An asparagine on a target helix, flanked by leucine and isoleucine, sits at the center of this site, offering hydrogen bonds amid nonpolar side chains. The target is a ribonuclease 3-like protein from Trifolium pratense, and the binder is a nanobody. All structures and outcomes here are computed predictions, with nothing measured experimentally.

Target sequence: MRSTPTFTIFAIFLITILPHGHSSSPFSTALETLQKQLGYNFTSVSLLRRAMTHASFSQENNKAFSIVGATIIESTVSFNLISKYIDISAKELNHKLSLISNVDSSCAVDGINLGLHKVVRVSSKTNSSSTAVVCGAFRSIFAAIAIDTGNPCNAGNFFLNIHGGLDLGVYAAM

Starting nanobody: QVQLQESGGGLVQPGGSLRLSCAASGTIYGKYLSGWYRQAPGKERELVASITVLGRIKYAESVEGRFTISRDNVKNTLYLQMNSLKPEDTAMYYCRDLITNSWGQGTQVTVSS

The two are predicted to dock like this:
């Protein structure tokens, strides 16, 4: 992009208009706010932008990200549960995973509490507050963090710190 | 990496109060401080209190009603107000950042009868 060299020539005077050729769009502002709420500053903000883009809005969207994010959440929860309760039964483990993975009662609830229904962009014919849309966006955040950090365990730790209420061992996913 | 520093420990009589603080510095993942743990001599480290990014709070049964966790996101500081202290609360107290799985160096709390 051609944004930098000519910039320096004019910087003599001015301060500040600054700098941040940051987008002035409402969507970009919402992404900045979401990063503060997550406590994570993306190196590649485009990953968060994609995570907050429903398939109804653009061909570049969060569909694949949501699949990856769901996998990260289940791996994180199951690993931490069995690490704390080595003798947990398969029945109890499956039950706890089904609760965490439930779109309406867990995933979308966390997404609404994080305000994602107000951030995710959708077509004019799509309800951004529907549980499917919100859950997809919520799951997609963890794919975005995993890619941005290069480490799915870091993304899992963000999920644990958002959802909470889980009985976690000292070892928590690294 | 987040660097964590606990403070506020000390010697107190049963029934007394202390306020622990954990200051965080570092750069990678922002300002999350997730919880307090403690470890008494000869025992395993245990969760005392935790607070999530959405403000959900959990306490160990042994401290519920006596301890209060709070967080100041402006100062990036985690607090533990400890009231009605008992000899069994004697331990090294650690703050933890769950995001980075980082621990502080600890601050000693001693409740002497």
């Amino acid at each position: 992009m051609r944004s930098t060299p000519t910039f320096t020539i004019f910087a003599i005077f001015l301060i500040t208009i600054l700098p941040h050729g940051h987008s002035s769009s409402p969507f970009s502002t919402a992404l900045e706010t979401l990063q503060k709420q997550l406590g994570y500053n993306f190196t590649s903000v485009s990953l968060l932008r994609r995570a907050m883009t429903h398939a109804s809005f653009s061909q570049e969207n969060n569909k694949a990200f949501s699949i990856v994010g769901a996998t990260i959440i289940e791996s994180t929860v199951s690993f931490n549960l069995i690490s704390k309760y080595i003798d947990i039964s398969a029945k109890e483990l499956n039950h706890k995973l089904s609760l965490i993975s439930n779109v309406d009662s867990s995933c979308a609830v966390d997404g609404i509490n994080l305000g994602l229904h107000k951030v995710v962009r959708v077509s004019s014919k799509t309800n951004s507050s529907s549980t499917a849309v919100v859950c997809g966006a919520f799951r997609s955040i963890f794919a975005a963090i995993a890619i941005d950090t290069g480490n799915p365990c870091n993304a899992g730790n963000f999920f644990l710190n958002i959802h909470g209420g889980l009985d976690l061992g000292v070892y928590a996913a690294m | 990496q987040v660097q964590l520093q606990e403070s506020g420990g000390g010697l107190v009589q049963p029934g007394g109060s202390l306020r622990l603080s954990c200051a965080a510095s570092g750069t990678i993942y922002g300002k999350y401080l997730s919880g307090w743990y403690r470890q008494a001599p000869g025992k395993e480290r245990e969760l005392v209190a935790s607070i999530t990014v959405l403000g959900r709070i959990k306490y160990a049964e042994s401290v519920e009603g006596r301890f209060t966790i709070s967080r100041d996101n402006v100062k990036n500081t985690l607090y533990l107000q400890m009231n009605s202290l008992k000899p069994e609360d004697t331990a090294m107290y650690y703050c933890r950042d769950l995001i980075t799985n980082s621990w502080g160096q600890g601050t000693q709390v001693t409740v002497s009868s």

Numbering is sequential along each chain, not by an antibody scheme. The central asparagine is target N161, which binder S34, T52, V53, L98 and I99 initially surround. Each round modifies the working design, the best so far.

What does R56F+I99L do to the starting nanobody? It ranks worse, with no reliable pose. In CDR2, R56 forms a salt bridge with target D110, which phenylalanine cannot make, while I99 in CDR3 rests on target F158 and N161. Either the lost charge or the altered branching could be responsible.

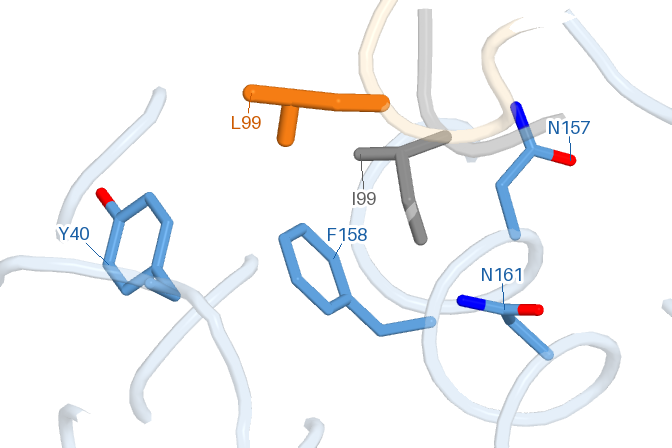
I99L is overlaid on the earlier pose near target F158 and N161, with the old side chain gray, the new one orange and target residues blue. The close-ups each come from a single predicted structure, whose polar contacts are dashed; the text counts only contacts that most of the models share.

How does Y32F+L98F fare? Predicted affinity is lower. Y32 in CDR1 lies against target L38, G39 and F158, and L98 in CDR3 against target L160 and N161. One loses a hydroxyl and the other gains a ring, but the variant's placement is too uncertain to show what matters.

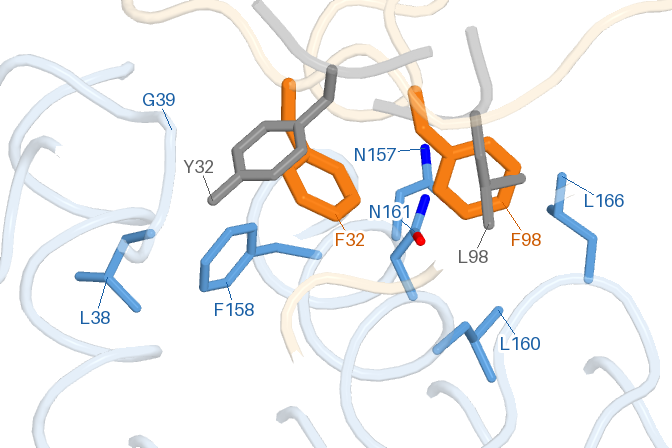
Y32F+L98F is shown with target L38, F158, L160 and N161.

What follows from L54I+K58R in CDR2? The pair underperforms in silico. Binder L54 nestles against target N113, L114 and I162, while K58 only grazes target D167. Both substitutions conserve side-chain chemistry, so shape may be the issue, though no dependable pose confirms it.

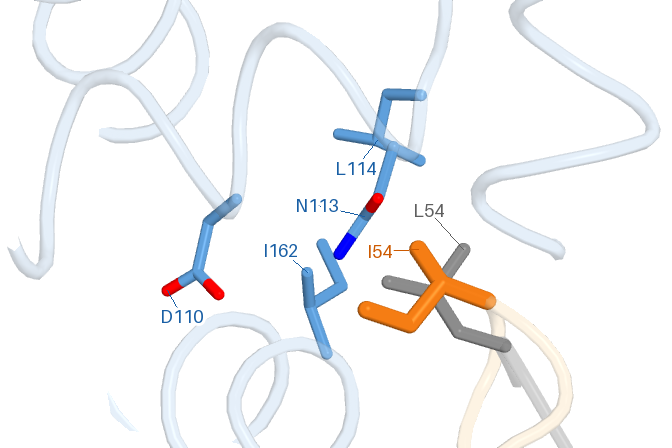
L54I appears beside target N113, L114 and I162.

Where does L98R+N101K in CDR3 land? It comes out behind in the prediction, its pose unresolved. Binder N101 has little contact to lose, merely brushing target A172. Arginine at 98, however, would bring charge beside nonpolar target L160, a plausible cost.

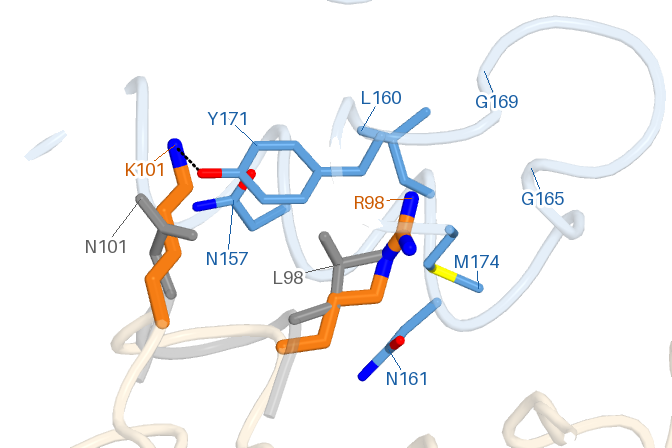
L98R+N101K is drawn with target L160, N161 and Y171.

What about Y32W alone? It ranks worse, so the starting nanobody remains the working design. The variant cannot be placed with confidence, but the larger indole may fit poorly where tyrosine meets target L38, G39 and F158.

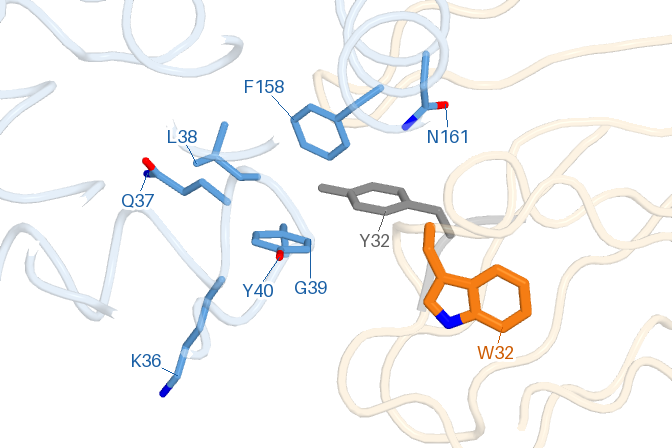
Y32W is shown near target L38, G39 and F158.

How does K58F+L98I compare? Predicted affinity is far higher, and this becomes the working design. Where lysine skimmed target D167, F58 lies on target G164, G165 and V170. Glycines leave their backbone exposed, which can suit a flat ring. Binder I98 keeps leucine's contacts with target L160 and N161.

The pose also shifts: framework Y37 gains a hydrogen bond to target D167 and framework L47 meets target L168, while L54 leaves target I162. This broader hold on the target loop may explain the gain, but neither substitution is tested alone.

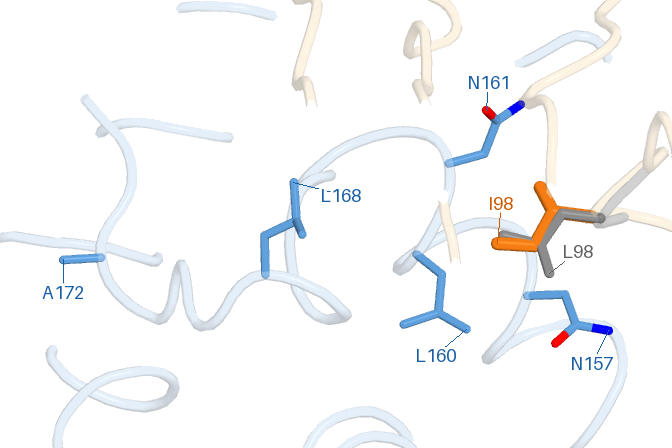
L98I appears with target N157, L160 and N161.

What happens with Y32G? It outperforms the working design in silico and is kept. In the shifted pose, Y32 touches target G39 and hydrogen-bonds to the backbone of target K36. Glycine gives up both and scarcely reaches target N161, but binder V53 now meets target L38. Removing bulk may let the neighboring loop settle, consistent with tryptophan's earlier result.

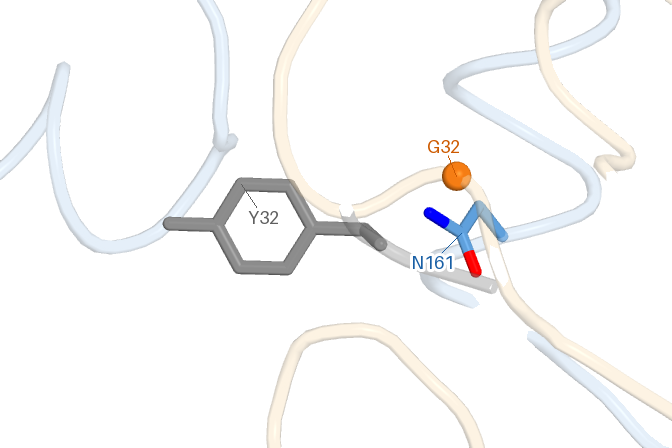
Y32G is shown near target N161, with the old binder overlaid on the new pose.

What is the effect of L54H? The variant ranks far worse and has no trustworthy pose. Binder L54 now sits against target Q37, N113 and L114, and a flat, polar imidazole probably matches that helical surface less well than leucine does.

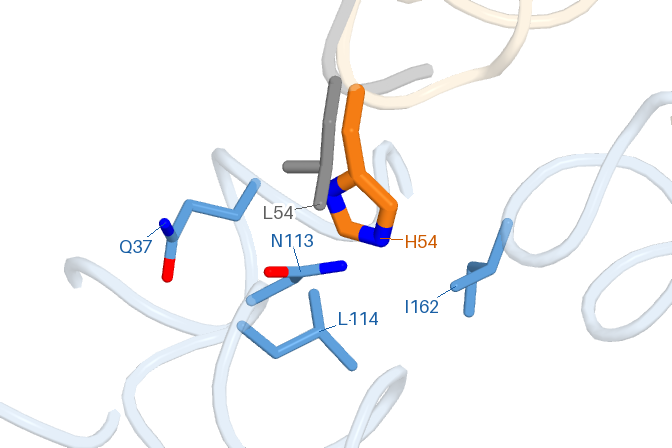
L54H is overlaid on the earlier pose beside target Q37, N113 and L114.

How does Y29A+F58K turn out? Predicted affinity is lower. Y29 in CDR1 leans on the aromatic target residues Y40 and F158, whereas alanine makes no lasting contact. Lysine at 58 trades target G164 and G165 for L168. The pose moves, and binder V53 loses target L38 and a backbone hydrogen bond to target N161. Removing either ring could contribute.

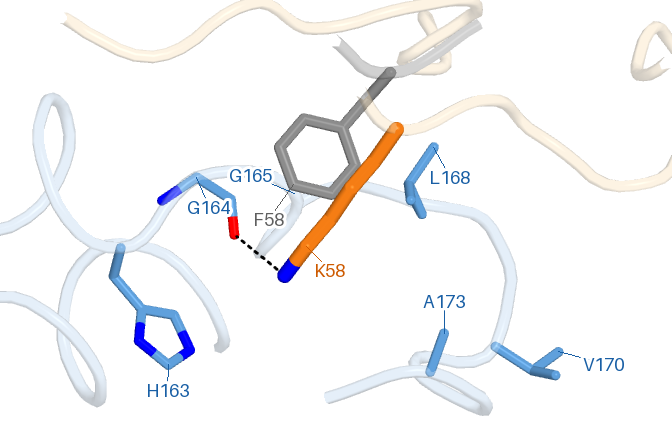
F58K is drawn with target G164, G165 and L168.

What does L54Y+I99V bring? It comes out far behind in the prediction. Binder V99 retains isoleucine's contacts with target N157, F158 and N161. Y54 leaves target Q37 and L114 and hydrogen-bonds to target N113 and the I162 backbone. As the pose shifts, binder K31, Y37 and V53 lose hydrogen bonds, suggesting that the new local bonds do not repay the wider disruption.

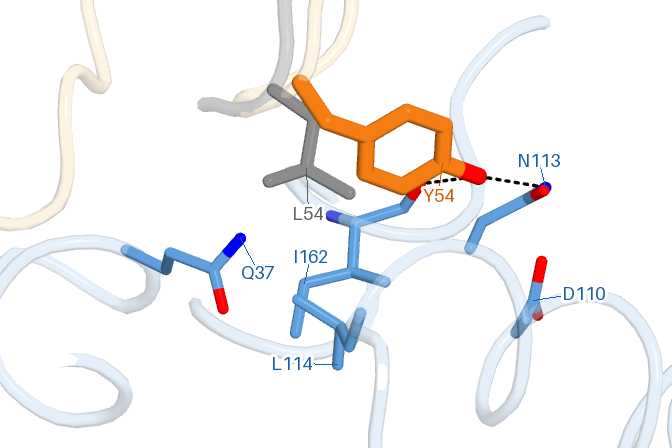
L54Y appears among target Q37, N113, L114 and I162.

And V53I+Y59Q in CDR2? It ranks about the same and is not adopted. I53 preserves valine's backbone pairing with target N161 and its packing on N161 and I162, but loses target L38. Q59 gives up only a faint touch on target L168. Elsewhere, binder Y29 gains target N154 and K31 loses its bond to target K36, so small changes may cancel.

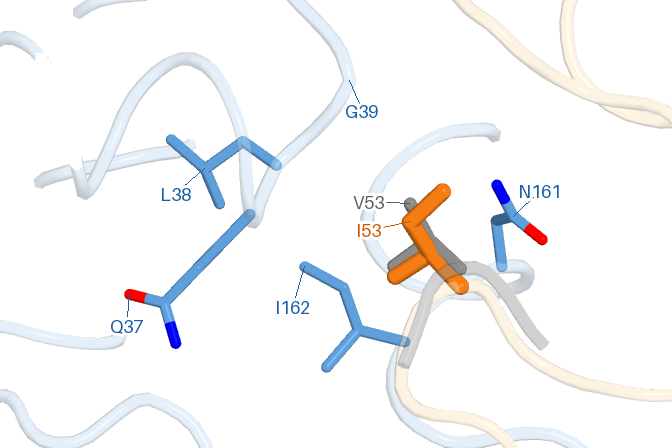
V53I is shown with target L38, N161 and I162.

What comes of Y29G+T52L? It underperforms by a wide margin in silico. In CDR2, L52 rests on target G164, which threonine hardly reached, but G29 abandons target Y40 and F158. In the altered pose, binder F58 gains target L168, while K31 loses hydrogen bonds and V53 loses target L38. The missing ring is again a likely, though unisolated, cause.

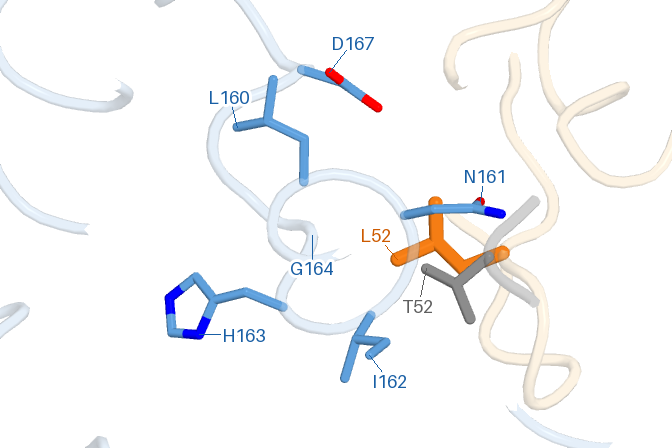
T52L is drawn beside target N161, H163 and G164.

Where does I51F+L54Q in CDR2 rank? Far worse, and without a credible pose. Binder I51 has only glancing contact with target N161, so a ring there might disturb the nanobody itself. Glutamine at 54, like histidine, would offer a polar group to nonpolar target L114.

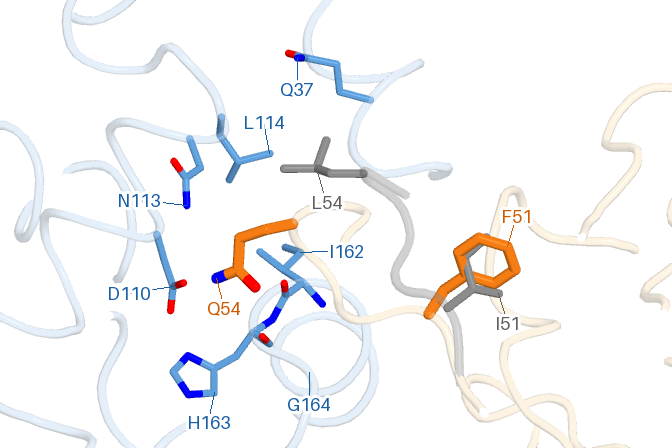
I51F+L54Q is overlaid on the earlier pose near target N113, L114 and I162.

How does the prediction respond to V53Q+I98Q? Predicted affinity is far lower. Binder V53 packs against target L38, N161 and I162, and I98 against target L160 and N161. No firm pose emerges, but longer, polar side chains probably suit the asparagine's greasy neighbors poorly.

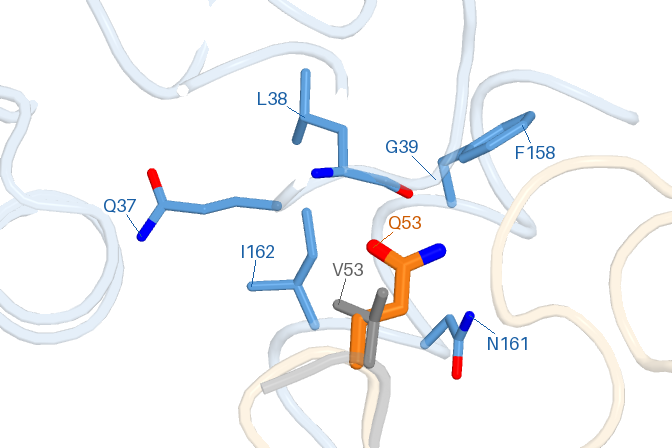
V53Q is overlaid on the earlier pose with target L38, N161 and I162.

What does I28T+G30S do in CDR1? It comes out ahead in the prediction and is carried forward. Before and after, position 28 makes no stable contact and position 30 only brushes target G39. Binder R56 gains target M174, while K31 loses its hydrogen bond to the backbone of target K36. These contacts do not clearly explain the improvement.

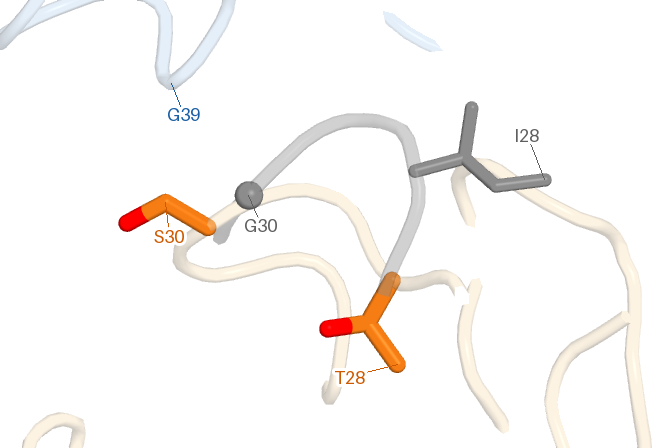
I28T+G30S is shown with target G39.

How does I98Y+I99V perform? It ranks far worse, with its placement uncertain. The two CDR3 isoleucines cover target F158, L160 and N161. Tyrosine may crowd this helix and valine may cover it less fully, but their effects cannot be separated.

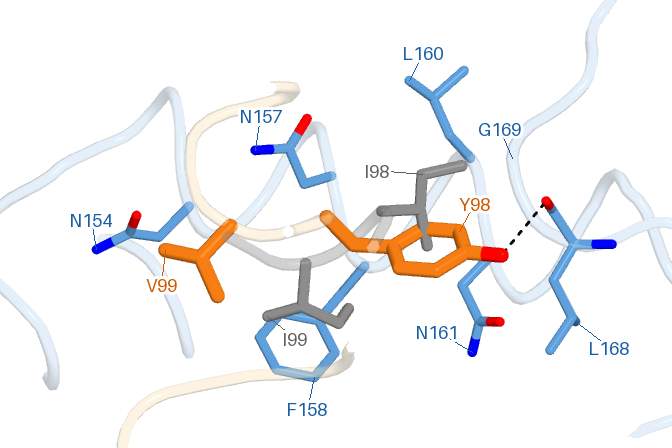
I98Y+I99V appears beside target F158, L160 and N161.

What results from T52R+F58G? Predicted affinity is much lower. Unlike the loosely engaged threonine, R52 hydrogen-bonds to the backbone of target H163 and presses on target G164, and binder K31 regains its bond to target K36. However, G58 forfeits the ring's contacts with target G164, G165, V170 and M174, and binder R56 also loses M174. The lost packing probably outweighs the added bonds.

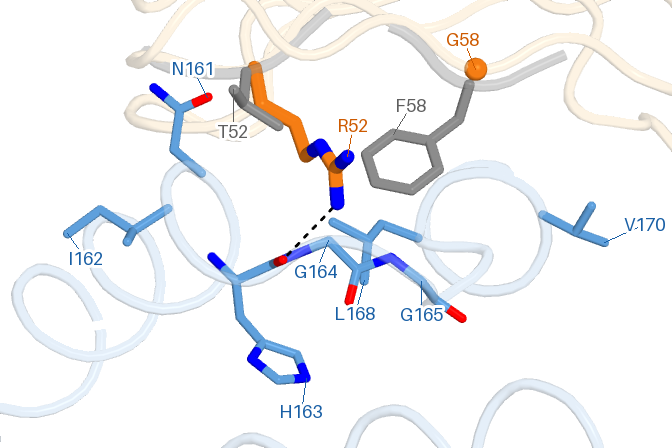
T52R+F58G is drawn with target H163, G164, G165 and V170.

The best design overall carries I28T+G30S+Y32G+K58F+L98I. It ranks far better than the start, and its interface is predicted with confidence.

Final sequence: QVQLQESGGGLVQPGGSLRLSCAASGTTYSKGLSGWYRQAPGKERELVASITVLGRIFYAESVEGRFTISRDNVKNTLYLQMNSLKPEDTAMYYCRDIITNSWGQGTQVTVSS

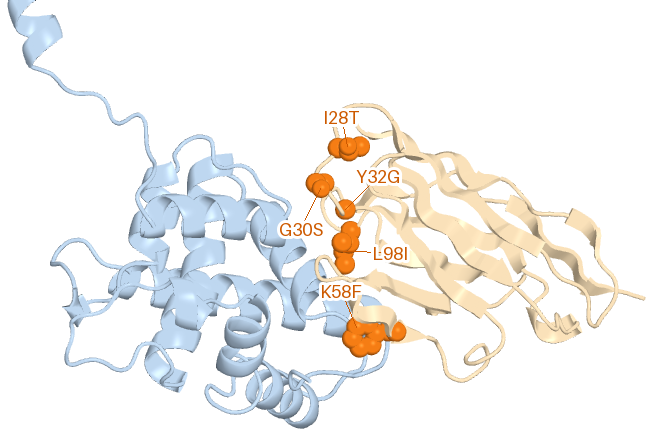
The final complex shows the target in pale blue and the binder in pale orange, with substituted side chains as orange spheres.

For this target, the predictions favor a binder that meets target N161 with backbone hydrogen bonds, from K31 and V53, and surrounds it with branched, nonpolar side chains: valine or isoleucine at 53, and isoleucine at 98 and 99. Beyond that core, they favor leucine at 54 against target N113 and L114, tyrosine at 29 against target Y40 and F158, and phenylalanine at 58 over target G164 and G165. Framework Y37 and L47 extend the interface to target D167 and L168.

In CDR1, glycine is preferred at 32 in the final pose, and T28 and S30 help as a pair. The predictions discourage stripping the rings from 29 or 58, replacing L54, or placing polar or aromatic side chains at 98, although most of that evidence comes from paired substitutions. Designs that gain hydrogen bonds while giving up the packing at 54 or 58 rank far worse.